# Fitting a minibinder to the Probable Fe(2+)-trafficking protein

Let's begin with the surface the binder covered. On our target, the Probable Fe(2+)-trafficking protein, it took in a proline-rich loop, a neighboring helix, and a short loop leading into another helix. The binder was a helical miniprotein of 79 residues. All structures and shifts in binding here came from computation, not experiment.

The target: MVRSVKCIRLGCEAEGLDFPPYPGELGKRIFDNVSKEAWSQWIKHQTMLVNEMRLNLADIKARKYLASQMEAYFFGEGADQPAGYIPPDK

The starting binder: SKKERLLRRIEKKFAKELKKVLKKAGKKSSKVEKQFKKDLKELRKIVFKQKDIIQAEIMAEEYMEEFIKKYEKFLKKNQ

Structure prediction before any mutation:
């Protein structure tokens, strides 16, 4: 049986994640409100941020930055766009 | 594989962080070491579940920090 959520990003019911993708309250919030599809879109954006900004994932400041961008992406005004990045049109 | 190399690096880091916590507390704790072995198994599961290697590394770092905080809190309380 496939778990469904009211996806805040897509604005409709869609297949939810299999497990929280993050520990703590943020992970629970994502698990409850974000679909697999929306999560996949964020993962692509997160990868772009990591690569373009050369983020060190062992550095807590870098991970806090990514967490804040994730919160903005799903629950706020949107995530940062690094210089020279052009979002996929489709 | 990339995941296996990530796991070896994270496991070494986690073990080093545990040693630092125990040294700072000035004592050994069989309860903490026992819990560490359980948490290490959980960390491996978390990493292997991730399809994306960048997300796997992020989750490994985040969960490792949560586990270390748990050990620090336990050692402080039982000092």
């Amino acid at each position: 049986m496939v778990r469904s959520v009211k996806c805040i990003r897509l604005g409709c019911e869609a297949e939810g994640l299999d497990f929280p993708p993050y520990p703590g309250e943020l992970g629970k919030r994502i698990f409850d409100n974000v679909s697999k599809e929306a999560w996949s879109q964020w993962i692509k954006h997160q990868t772009m941020l990591v690569n373009e900004m050369r983020l060190n994932l062992a550095d807590i400041k870098a991970r806090k930055y990514l967490a804040s961008q994730m919160e903005a992406y799903f629950f706020g005004e949107g995530a940062d766009q690094p210089a020279g990045y052009i979002p996929p049109d489709k | 594989s990339k995941k296996e190399r990530l796991l070896r690096r994270i496991e070494k880091k986690f073990a080093k962080e545990l040693k630092k916590v125990l040294k700072k507390a000035g004592k050994k704790s069989s309860k903490v070491e026992k819990q560490f072995k359980k948490d290490l198994k959980e960390l491996r599961k978390i990493v292997f579940k991730q399809k994306d290697i960048i997300q796997a590394e992020i989750m490994a770092e985040e969960y490792m920090e949560e586990f270390i905080k748990k050990y620090e809190k336990f050692l402080k309380k039982n000092q």

The binder's third helix made most of the contacts, running from the target's Ile43 and Gln46 toward its Pro23 and Arg63. In each round, swaps were made in the binder, always starting from the best design so far.

## Round 1

We changed Lys13 to Leu, Glu65 to Asp and Glu66 to Ser. In silico this was a draw, so the starting design stayed. Asp65 kept the salt bridge to the target's Arg63, while Leu13 had no lasting contact. Ser66 let go of target Pro23, but binder Met59 picked it up, perhaps compensating.

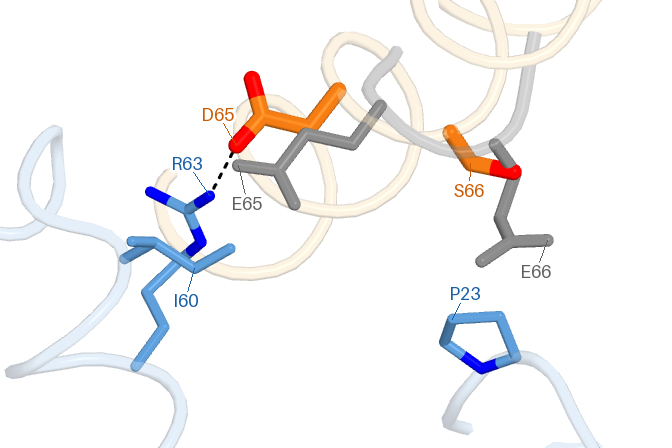
Glu65 to Asp and Glu66 to Ser near target Pro23 and Arg63, with old side chains gray, new ones orange and target residues blue. Throughout, dashed lines are the polar contacts of just the one model drawn; the text goes by what most predictions agree on, which may be fewer bonds.

## Round 2

Next came Glu57 to Asp, Ile58 to Glu and Tyr63 to Leu. The variant underperformed badly in silico. It could not be placed reliably on the target, leaving no new contacts to read. Ile58 had rested against target Tyr22, Gln46 and Leu57, a largely nonpolar setting that plausibly disfavored a charge.

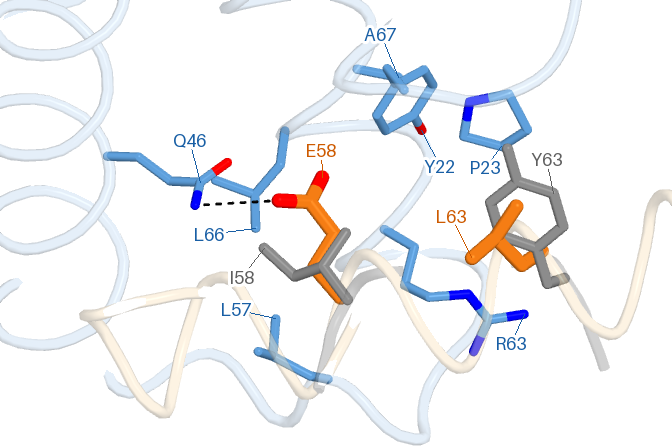
Ile58 to Glu and Tyr63 to Leu, with target Tyr22, Pro23, Gln46 and Leu57.

## Round 3

With Lys49 to Ser, Gln50 to Thr and Glu61 to Tyr, the binder outperformed the start in silico and became the best design so far. Positions 49 and 50 released target Phe19. Tyr61 gave up a salt bridge to target Arg63 but still lay against it and Ala58, and also reached Leu57. That broader aromatic packing may explain the gain, though the swap was not tested alone.

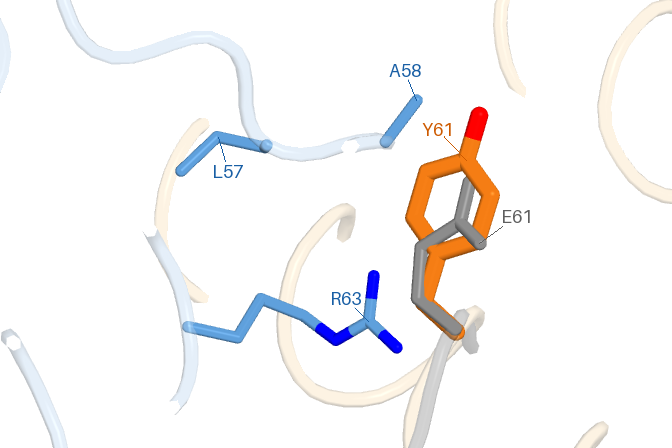
Glu61 to Tyr beside target Leu57, Ala58 and Arg63.

## Round 4

Ile58 to Asn and Glu62 to Asp together underperformed by a wide margin in silico. Asp62 retained the salt bridge to target Arg63. Asn58 hydrogen-bonded to target Gln46 but lost the packing against Tyr22 and Leu57, suggesting that a polar bond was a poor substitute for hydrophobic bulk.

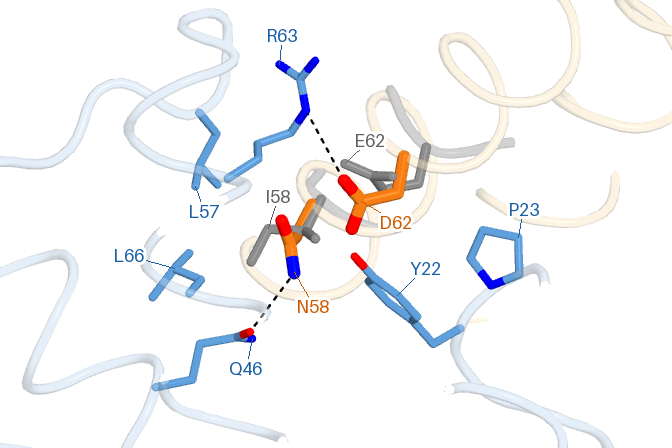
Ile58 to Asn and Glu62 to Asp among target Tyr22, Gln46, Leu57 and Arg63.

## Round 5

This round brought Asp52 to Trp, Met59 to Trp and Glu62 to Tyr. In silico, it greatly underperformed. Position 52 traded target Ile43 for Trp39, and Trp59 spread along the proline-rich loop. Tyr62 lost the bridge to target Arg63, and binder Ile58, Tyr63 and Glu66 shed contacts too, as though the large rings had unseated the helix.

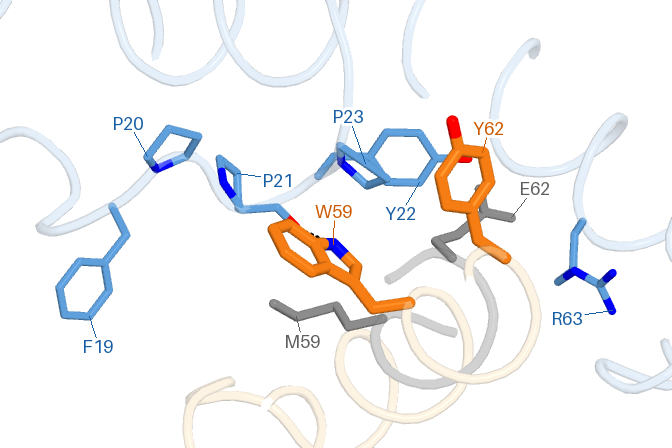
Met59 to Trp and Glu62 to Tyr, with target Phe19 through Pro23 and Arg63.

## Round 6

We then had Glu62 to Leu, Glu65 to Phe and Glu66 to Trp, which underperformed in silico. All three found packing partners, with Trp66 covering target Pro23 and Gly24. Both salt bridges to target Arg63 disappeared, however, and the packing probably did not repay that loss.

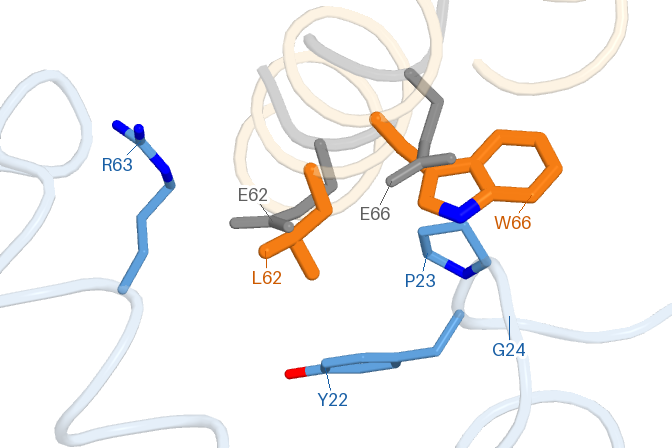
Glu62 to Leu and Glu66 to Trp near target Tyr22, Pro23, Gly24 and Arg63.

## Round 7

Tyr61 to Phe was paired with Glu62 to Ser. The pair underperformed in silico. Phe61 kept tyrosine's partners, while Ser62 held target Pro23 but lost Tyr22 and Arg63. Either those losses or the missing tyrosine hydroxyl could have mattered.

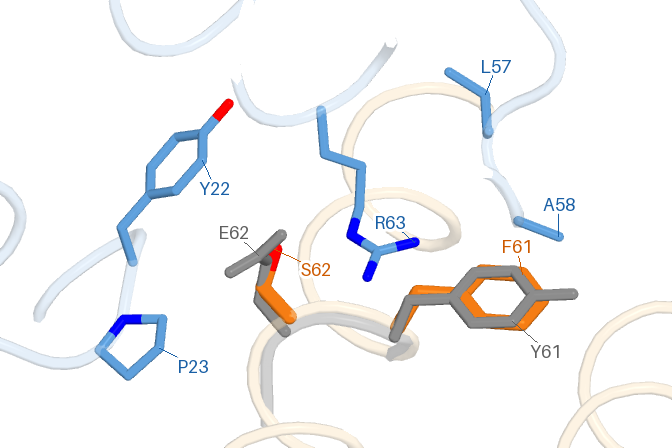
Tyr61 to Phe and Glu62 to Ser, with target Tyr22, Pro23, Leu57 and Arg63.

## Round 8

After Asp39 to Asn, Tyr63 to Trp and Lys70 to Asn, the design ran about level in silico and was not kept. Positions 39 and 70 were off the interface. Trp63 lost tyrosine's packing on target Pro23 and its hydrogen bond to the Pro20 backbone, but binder Met59 shifted onto target Tyr22 and Pro23, possibly filling in.

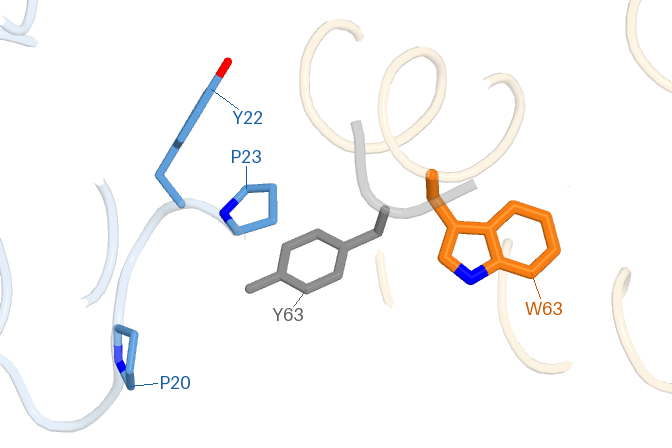
Tyr63 to Trp beside target Pro20, Tyr22 and Pro23.

## Round 9

Here the swaps were Ile54 to Thr, Tyr61 to Ala and Glu65 to Asp. They underperformed severely in silico. Thr54 only grazed target Thr47 and Val50, where isoleucine had packed, and Ala61 fell short of target Leu57 and Ala58. Since Asp65 kept its salt bridge, lost hydrophobic contact seemed the likeliest cause.

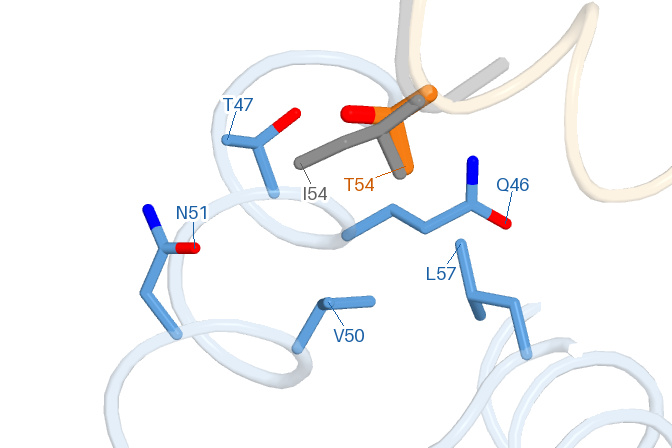
Ile54 to Thr near target Thr47, Val50 and Leu57.

## Round 10

Combining Tyr61 to Ala, Tyr63 to Phe and Glu66 to Met gave a design that underperformed in silico. Ala61 again lost target Leu57 and Ala58. Phe63 and Met66 stayed on target Pro23, though Phe63 lacked the hydrogen bond to Pro20. This added to the hints that the ring at 61 mattered.

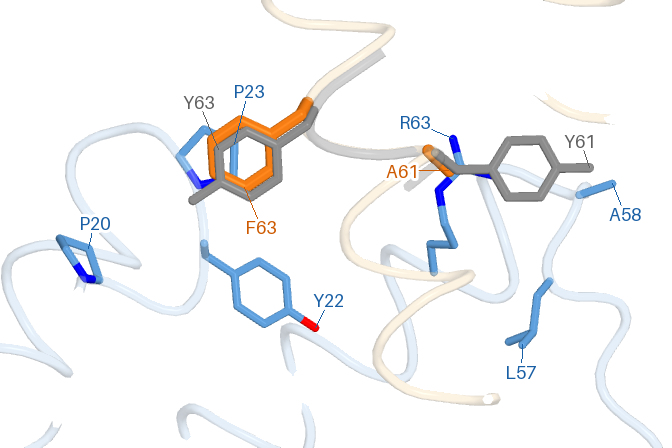
Tyr63 to Phe and Tyr61 to Ala, with target Pro20, Pro23, Leu57 and Ala58.

## Round 11

Now take Ile46 to Met with Glu62 to Ser. This version outperformed the best design so far in silico, and both swaps were carried forward. From the second helix, Met46 reached target Phe19, an aromatic partner suited to its flexible, nonpolar chain. Ser62 lost target Arg63 but held Tyr22 and Pro23, and binder Glu65 gained target Ile60. Since Ser62 had also featured in round 7's decline, Met46 was the more plausible contributor.

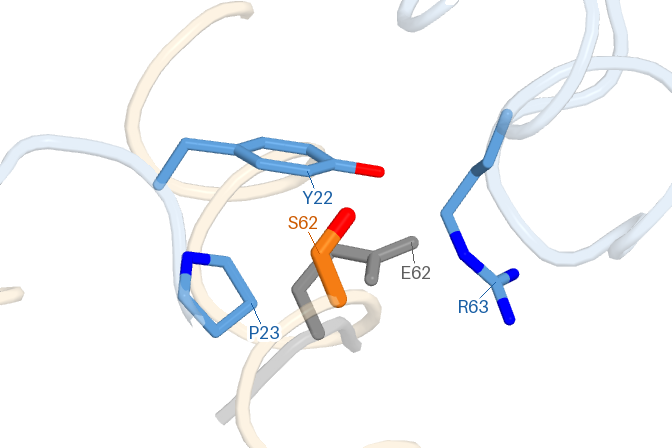
Glu62 to Ser beside target Tyr22, Pro23 and Arg63.

## Round 12

Phe14 to Lys, Thr50 to Gln and Tyr61 to Met followed, and in silico they underperformed. Lys14 put a positive charge near the target's positive Arg63, and Met61 lost target Leu57; either could have hurt. Position 50 only brushed target Phe19, before and after.

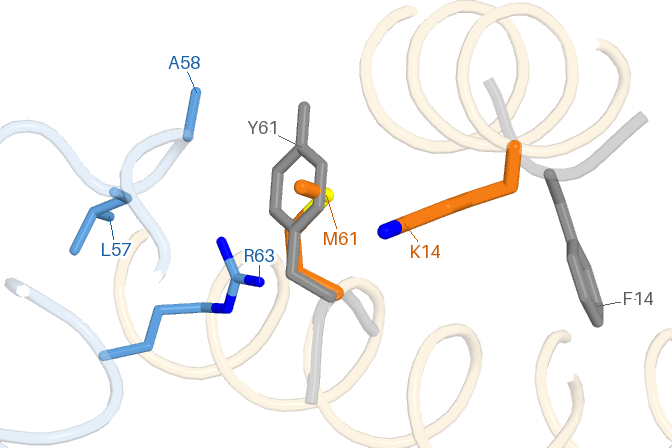
Tyr61 to Met and Phe14 to Lys near target Leu57, Ala58 and Arg63.

## Round 13

We changed Met46 to Gly, Gln55 to Met and Ile58 to Val. The result underperformed heavily in silico. Gly46 all but left target Phe19. Met55 could not make glutamine's hydrogen bonds to target Gln46 and the Pro21 backbone, and the shorter Val58 lost target Gln46 and Leu66. Any of these losses may have contributed.

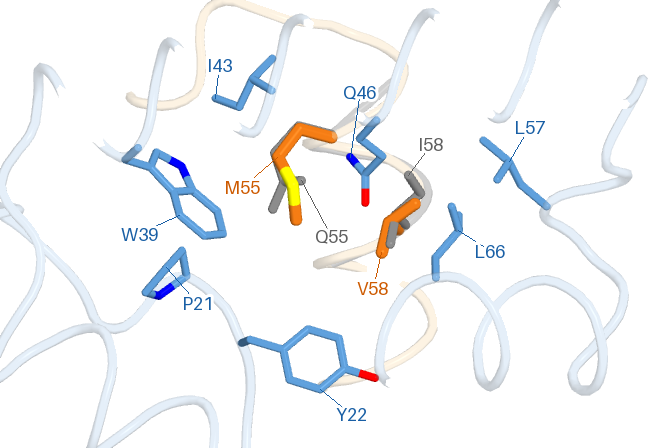
Gln55 to Met and Ile58 to Val among target Pro21, Gln46, Leu57 and Leu66.

## Round 14

Next came Val32 to Ile, Glu66 to Asp and Glu72 to Lys. In silico, the variant outperformed the best design so far and replaced it. Asp66 lay against target Pro23 just as glutamate had, and the other two made no lasting contact, so the contacts did not explain the gain.

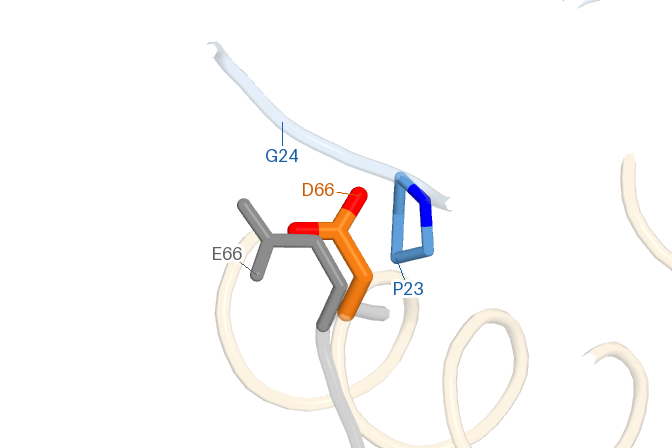
Glu66 to Asp beside target Pro23 and Gly24.

## Round 15

With Ala15 to Thr, Asp39 to Asn and Glu65 to Asp, the binder underperformed in silico. Of these, only position 65 touched the target. The shorter Asp65 still bridged to target Arg63 but lost Ile60, a contact Glu65 had not yet made in round 1, which may explain the different outcome.

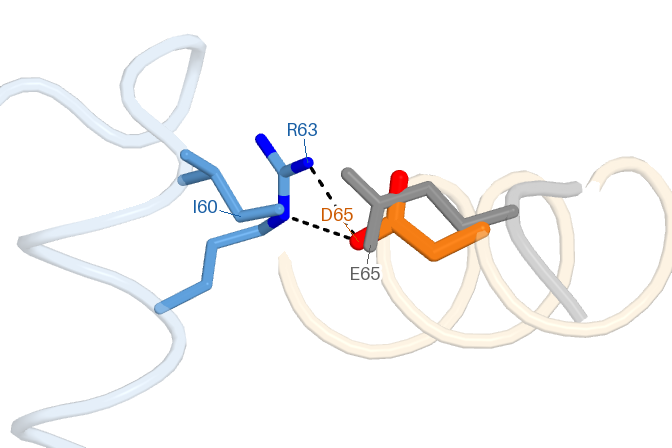
Glu65 to Asp with target Ile60 and Arg63.

## Round 16

This round combined Met46 to Arg, Glu65 to Asp and Asp66 to Gly. It underperformed sharply in silico. Arg46 stayed on target Phe19, but Asp65 lost target Ile60 and Gly66 scarcely met target Pro23. Binder Ser49, Asp52 and Ile54 also lost contacts. Glycine may have loosened the helix, or arginine shifted the fit.

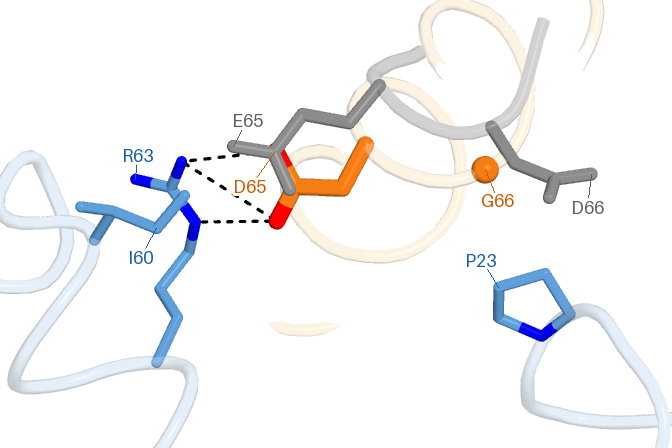
Glu65 to Asp and Asp66 to Gly near target Pro23, Ile60 and Arg63.

## What the predictions favored

The overall best came from round 14, carrying the swaps of rounds 3, 11 and 14. It far outperformed the start in silico, with a confidently modelled interface.

Its sequence: SKKERLLRRIEKKFAKELKKVLKKAGKKSSKIEKQFKKDLKELRKMVFSTKDIIQAEIMAYSYMEDFIKKYKKFLKKNQ

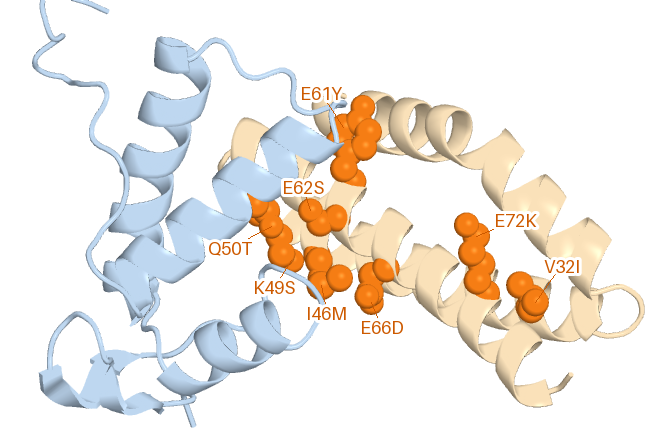
The final complex, with the target pale blue, the binder pale orange and side chains changed from the start as orange spheres.

So what did this target want? Swaps always came in groups, so these lessons are inferences. The predictions favored a hydrophobic center of binder Ile54 and Ile58, set against target Thr47, Leu57 and Leu66, with binder Gln55 supplying hydrogen bonds alongside. They favored tyrosine at 61 across target Leu57, Ala58 and Arg63, methionine at 46 on Phe19, and glutamate at 65, long enough to meet both Ile60 and Arg63. Beside target Pro23, small polar residues at 62 and 66 sufficed.

The predictions went against designs that shrank the central side chains or made them polar, crowded the proline-rich loop with several large rings, or put glycine in the contacting helices. Around target Arg63, they favored keeping an acidic partner and avoiding new positive charge.